Editing a minibinder against a Treponema V-type ATPase subunit F

The target was the putative subunit F of a V-type ATPase from Treponema, or possibly one domain of it.

Target sequence: MRLGCHQVTYCIIGEQELVLGFSLVGVHGFVVHSPEEAARAFSQVTRPPSGDRPAQVLILTQRAMSYLREEVRAWQMQGELPFVVEVPALHEQGNVRTSLRESIRQVIGAKV

Starting binder sequence: SYDLILKLFKFFSKVARAKGLLSKEEVERYIKEAEENASTAQEVLDFLDRIINETSSPDARDFLSWMYSVMKPIADAN

Modelled complex:
């Protein structure tokens, strides 16, 4: 299997549960936990090390975007692929909800 | 982008079920209706918009609206 976003239309960078959830629908991605990890992932997607073509669309979670905001802004001004899309934050309030992360894990586990 | 959008609709509908925002019966119905009646990404989004408008629970409406906000830009990219 090829790593990264070679010959794929979509790629995602974000936290683990969202990346894993998107993988169930065929979107490959990078799990990141820090600005440094996010920068490395962004570089690999936008400038693949083997000279592969980048994905056409890069999906960033809000957490990933928070690590990459300046890089993404500069990238979008260039008009090159990938086209960057941000997943908006889900506003979750207190007392009646399983969190988005926990609910995604349940759906992933149900596919076992 | 139709295949991805339909798969996201189905995945997030199941997440809504896991969060307790939609019943199992509602989710099964929505997935079946989308599979049978939507043949483009925009038609999936139009169906989701109708579901949003027919949903009275504020928490469920908020989640469904979030789904739309995720899926719409992805559908429009390309």

None of these binders was made or tested; all structures and binding effects are computed predictions.

1. The first edit changed binder phenylalanine 11 to tyrosine. In helix 1, Phe11 lay against target Gly21, Ile104 and Val107. As far as predicted binding went, the edit was neutral, so the starting design remained the parent, the best design so far and the basis of the next variant. Tyr11 exchanged Ile104 for target Leu24 and Val25, and contacts elsewhere were both gained and lost, suggesting an even trade.

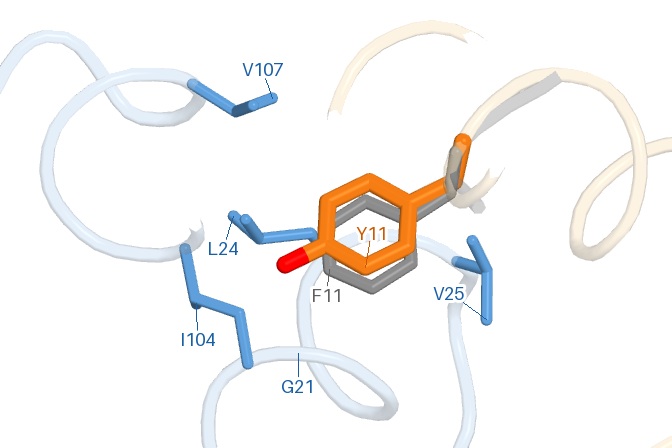
Phenylalanine 11 to tyrosine, with the old side chain gray, the new one orange, and target Gly21, Leu24, Val25, Ile104 and Val107 blue. These views use one predicted model apiece and draw its polar contacts as dashes; the description keeps to bonds found in a majority of the models.

2. Binder serine 69 to alanine altered a helix 4 residue that only grazed target Pro88. The predicted verdict was improvement, and this variant became the parent. Ala69 settled against Pro88. A methyl group probably suited the nonpolar proline ring better than a hydroxyl did, and alanine also favors a helix.

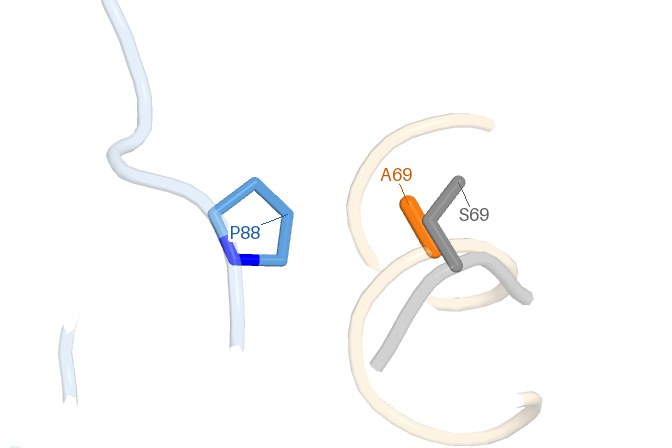
Serine 69 to alanine, beside target Pro88.

3. This variant combined binder leucine 4 to methionine with valine 70 to methionine. Leu4, in helix 1, touched target Tyr10, Val25 and Val27; Val70, in helix 4, touched target Val87 and Pro88. Predicted engagement with the target faded, and the parent was kept. Met4 lost Val25, while Met70 exchanged Val87 for target Phe22. Flexible methionines may have fitted less snugly than the branched residues, but their effects could not be separated.

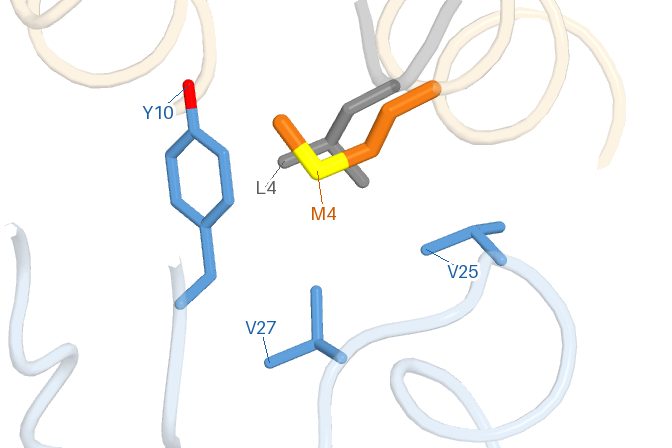
Leucine 4 to methionine, near target Tyr10, Val25 and Val27.

4. Binder tryptophan 66 to isoleucine came with proline 73 to methionine, both in helix 4. Trp66 contacted target Leu18, Pro88, Leu90 and Leu100 and hydrogen-bonded to the Pro88 backbone; Pro73 only brushed target Val85 and Glu86. The variant was predicted to underperform the parent by a wide margin and was dropped. The binder adopted a different pose, with Ile66 on target Val25 and Met73 on target Val87. Losing tryptophan's broad ring and hydrogen-bond donor plausibly removed an anchor, although Met73 may have contributed.

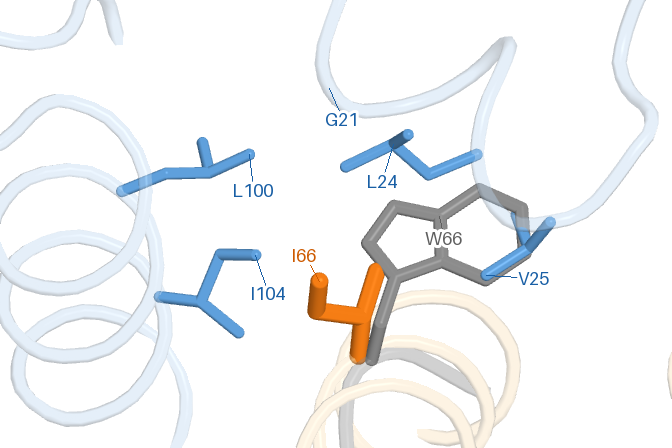
Tryptophan 66 to isoleucine, with the old binder laid onto the new pose, near target Gly21, Leu24, Val25, Leu100 and Ile104.

5. Binder leucine 4 to methionine was next paired with alanine 18 to leucine. Leu4 rested on target Tyr10, Val25 and Val27, and Ala18, further along helix 1, on target Ser103 and Gln106. With these edits, the binder was predicted to bind far less strongly, so the parent stood. Met4 again lost Val25, and Leu18 exchanged Ser103 for target Val107. Binder Lys14, Val70 and Ile74 also lost contacts. The bulkier leucine may have pushed the target helix away, though neither edit was tried alone.

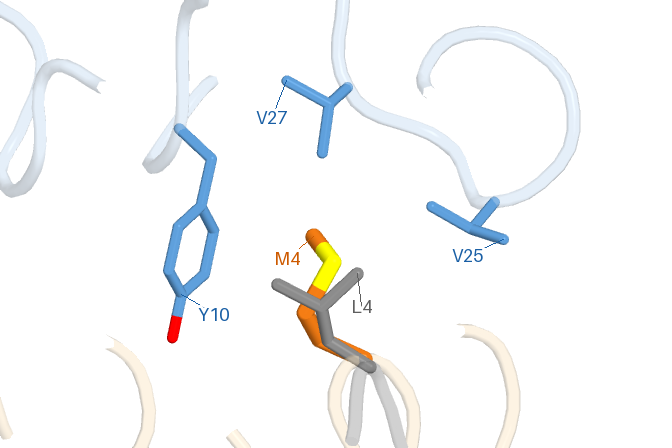
Leucine 4 to methionine, beside target Tyr10, Val25 and Val27.

6. Binder lysine 19 to phenylalanine replaced a helix 1 residue that formed a salt bridge with target Glu92, hydrogen-bonded to the target Thr98 backbone and touched target Ser103. With this edit in place, the modelled binder fell far short of the parent and was discarded. Phe19 met target Val96 and Ser99 instead. An uncharged ring could not supply lysine's polar bonds, which likely mattered more than the new packing.

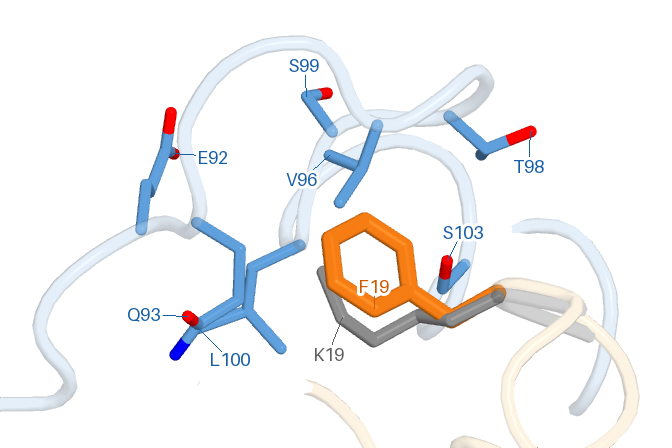
Lysine 19 to phenylalanine, among target Glu92, Val96, Thr98, Ser99 and Ser103.

7. Binder serine 1 to tyrosine changed the N-terminal residue, whose backbone hydrogen-bonded to target Tyr10. For predicted binding the edit was strongly detrimental, and it was not kept. Tyr1 only skimmed Tyr10, and binder Lys19 lost its bond to target Thr98. Since the terminal bond had come from the backbone, the larger side chain probably acted indirectly, by repositioning the chain end.

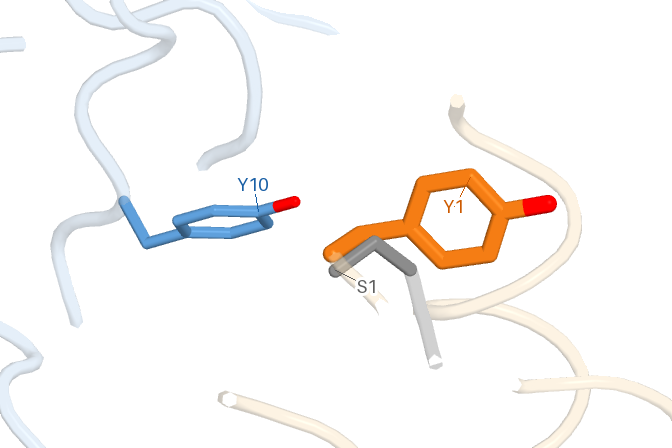
Serine 1 to tyrosine, beside target Tyr10.

8. Binder lysine 7 to phenylalanine accompanied phenylalanine 63 to methionine. Lys7, in helix 1, leaned on target Val25; Phe63, in helix 4, on target Leu90 and Leu100. The computed verdict was severe impairment, leaving the parent in place. Phe7 added target Leu24, but Met63 hardly reached either leucine, and binder Leu8 lost target Val25. Removing the ring at 63 may have loosened the packing, or adding one at 7 may have displaced its neighbor.

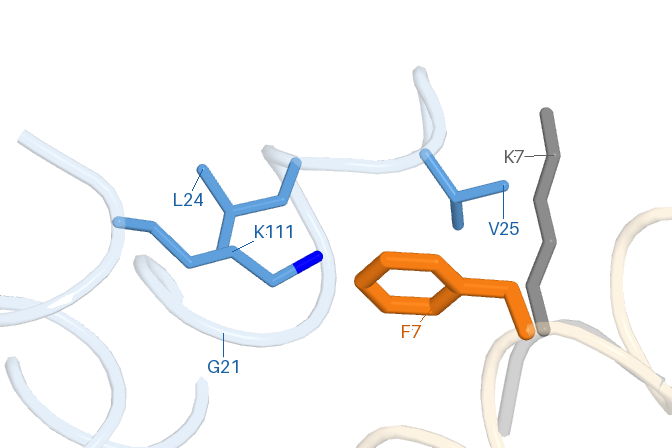
Lysine 7 to phenylalanine, near target Gly21, Leu24, Val25 and Lys111.

9. This variant joined binder leucine 8 to valine with valine 70 to tyrosine. Leu8, in helix 1, contacted target Phe22 and Val25, and Val70 contacted target Val87 and Pro88. Predicted engagement faded sharply, and neither edit was retained. Val8 no longer reached Val25. Tyr70 added target Leu18 and Phe22, yet the salt bridge from binder Lys19 to target Glu92 broke. Shrinking one residue while enlarging the other may have tilted the binder, so extra local contacts need not mean a better overall fit.

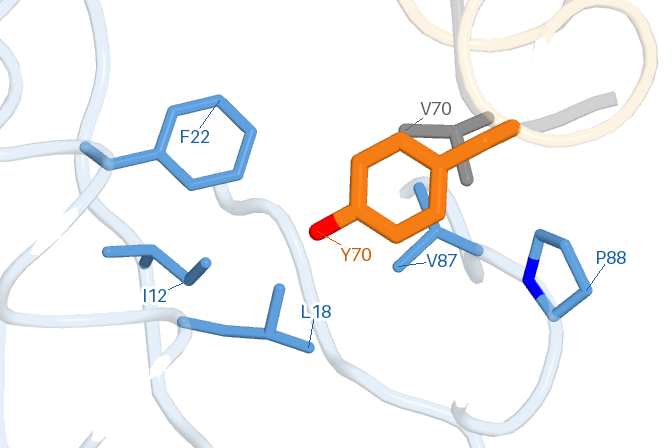
Valine 70 to tyrosine, among target Ile12, Leu18, Phe22, Val87 and Pro88.

10. Binder valine 15 to leucine altered a helix 1 residue nestled against target Ser103, Ile104 and Val107. The variant underperformed the parent in the prediction and was set aside. Leu15 kept those partners and reached target Leu100, but binder Trp66 lost that same leucine. The longer side chain may have intruded on space the tryptophan needed.

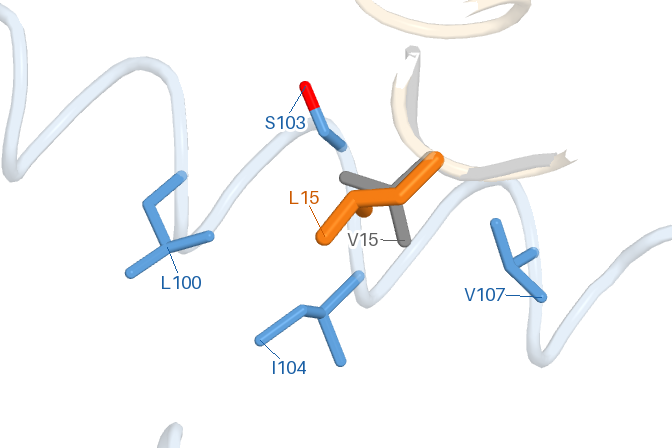
Valine 15 to leucine, against target Leu100, Ser103, Ile104 and Val107.

11. Binder valine 70 to arginine was tried alone, at the position resting on target Val87 and Pro88. Bearing this edit, the binder was predicted to bind far more weakly, and the parent was kept. The complex could not be modelled reliably, so no new contacts could be assigned. A long, charged side chain was probably hard to accommodate on this nonpolar patch.

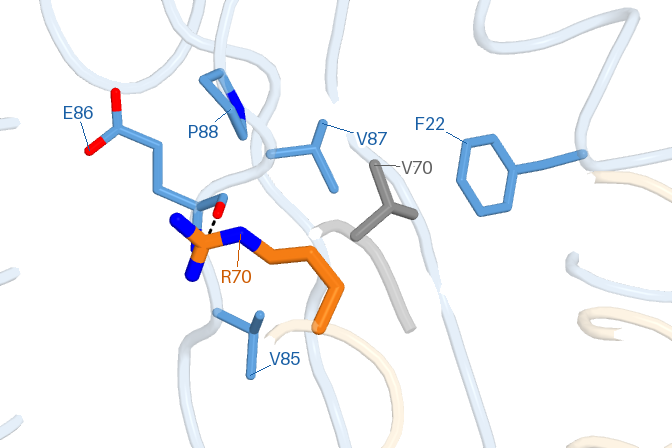
Valine 70 to arginine, near target Phe22, Val85, Glu86, Val87 and Pro88.

12. Binder leucine 4 to arginine was combined with lysine 19 to leucine. Leu4 touched target Tyr10, Val25 and Val27, while Lys19 bonded to target Glu92 and Thr98 and touched Ser103. With both in place, the binder appeared in the prediction to trail the parent badly, and it was dropped. Its placement on the target was uncertain. One edit brought charge to a nonpolar patch and the other removed charge from a polar one; either could have been responsible.

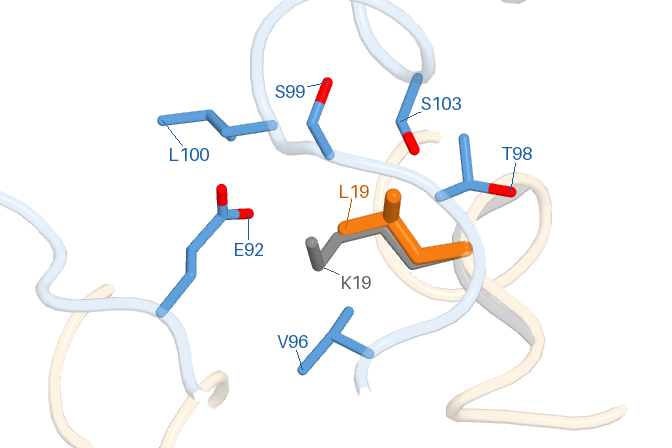
Lysine 19 to leucine, with the variant laid onto the earlier design's pose, near target Glu92, Thr98 and Ser103.

13. Binder lysine 7 to leucine came with leucine 8 to aspartate. Both original residues touched target Val25, and Leu8 also touched target Phe22. As far as computed binding went, the pair was highly detrimental and was not carried forward. No dependable binding arrangement emerged. Burying aspartate's charge against phenylalanine and valine would be costly, making it the likelier cause, although it was not isolated.

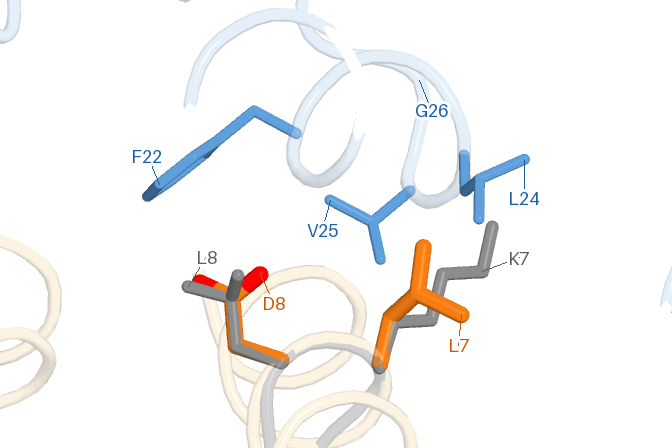
Leucine 8 to aspartate and lysine 7 to leucine, with the variant laid onto the earlier design's pose, near target Phe22, Leu24, Val25 and Gly26.

14. Binder serine 1 to valine returned to the residue whose backbone bonded to target Tyr10. The predicted verdict was major impairment, and the parent stayed. Val1, like tyrosine before it, lost the bond and made only glancing contact. Small, polar serine may have favored the terminal conformation needed, though the contacts did not explain so large an effect.

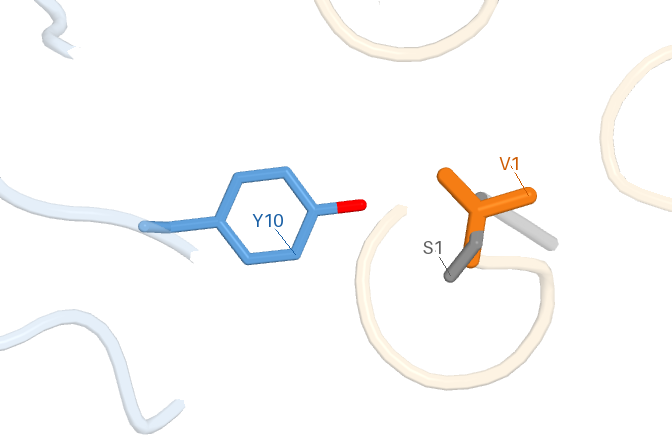
Serine 1 to valine, beside target Tyr10.

15. Binder valine 15 to phenylalanine revisited the position facing target Ser103, Ile104 and Val107. Modelled engagement faded steeply, and the edit was discarded. Phe15 lost Ile104, while binder Ala18, Lys19 and Phe63 lost target Ser103, Thr98 and Leu90, respectively. Together with the milder setback from leucine, this suggested a tight space that tolerated added bulk poorly.

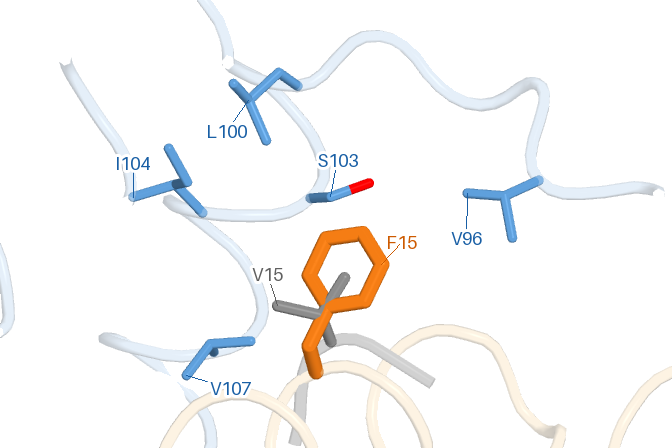
Valine 15 to phenylalanine, among target Val96, Leu100, Ser103, Ile104 and Val107.

16. Binder phenylalanine 63 to tyrosine was paired with proline 73 to alanine. Phe63 contacted target Leu90 and Leu100, and Pro73 lightly touched target Val85 and Glu86. The variant was predicted to outperform the parent and became the new parent, carrying both edits. Tyr63 retained only Leu90, while Ala73 brushed Val85, Glu86 and Val87. These contacts did not explain the gain. Replacing proline may have regularized helix 4, but neither edit could be credited alone.

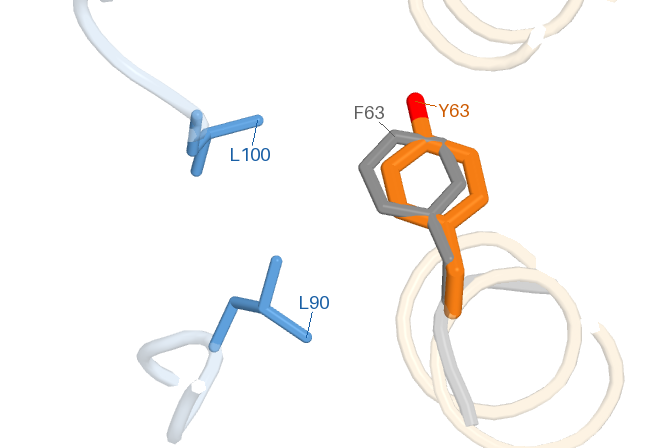
Phenylalanine 63 to tyrosine, near target Leu90 and Leu100.

17. Binder lysine 7 to isoleucine accompanied tyrosine 63 to valine. Lys7 lay against target Val25 and Tyr63 against target Leu90. With these edits, the binder was expected to bind much less strongly, so the parent was retained. Both new residues kept those partners, but binder Leu8 lost Val25. Valine may have covered Leu90 less well than a ring, and both beta-branched replacements suit helices poorly; their shares remained unresolved.

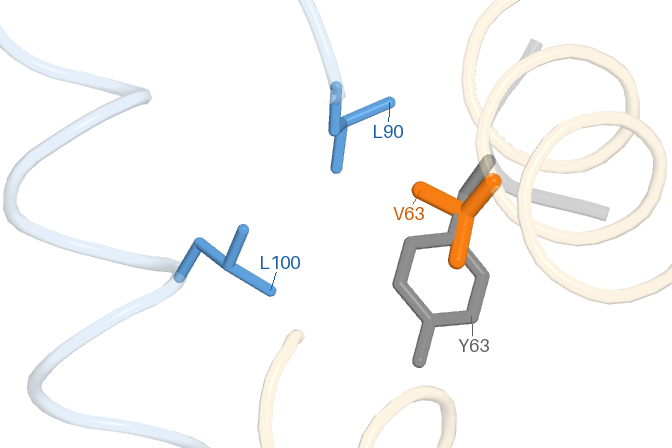
Tyrosine 63 to valine, near target Leu90 and Leu100.

18. Binder isoleucine 74 to leucine changed a helix 4 residue touching target Tyr10, Phe22, Ile59 and Val87. With the edit in place, the binder appeared to underperform the parent in predicted binding, and it was not adopted. Leu74 kept Phe22 and Ile59 but lost Tyr10 and Val87. Because these side chains are isomers, the difference probably lay in branching rather than size.

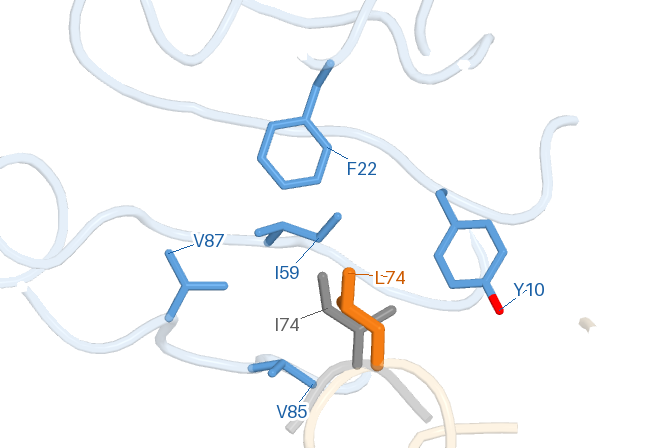
Isoleucine 74 to leucine, among target Tyr10, Phe22, Ile59, Val85 and Val87.

The best design overall was variant 16, carrying serine 69 to alanine, phenylalanine 63 to tyrosine and proline 73 to alanine. It was predicted to bind better than the starting design, with a confidently modelled interface.

Final binder sequence: SYDLILKLFKFFSKVARAKGLLSKEEVERYIKEAEENASTAQEVLDFLDRIINETSSPDARDYLSWMYAVMKAIADAN

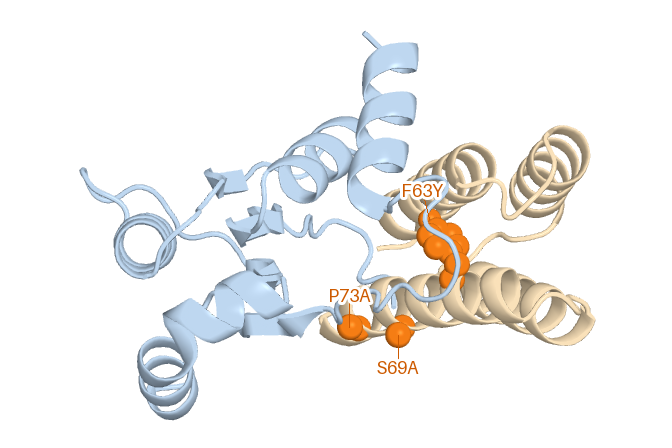
The whole final complex, with the target pale blue, the binder pale orange and the side chains that differ from the start as orange spheres.

For this target, the predictions favored closely fitted, mostly nonpolar side chains on binder helices 1 and 4. In helix 1, leucines at 4 and 8 covered the target patch around Phe22, Val25 and Val27. Position 11 accepted phenylalanine or tyrosine, while compact Val15 and Ala18 faced the target helix bearing Ser103. In helix 4, the favored arrangement had an aromatic ring at 63 against target Leu90, Trp66, Ala69 and Val70 around target Pro88, alanine at 73, and isoleucine at 74 reaching target Tyr10 and Val87.

The predictions also favored keeping particular polar links: binder Lys19 to target Glu92 and Thr98, binder Trp66 to the target Pro88 backbone, and serine at binder position 1, whose backbone could bond to target Tyr10. They disfavored enlarging binder position 15, placing charge at 70, and replacing Ser1 or Lys19 with hydrophobic residues. Charge at 4 or 8, and replacing Lys7, Ala18 or Trp66, also looked unfavorable, though that evidence came only from paired edits.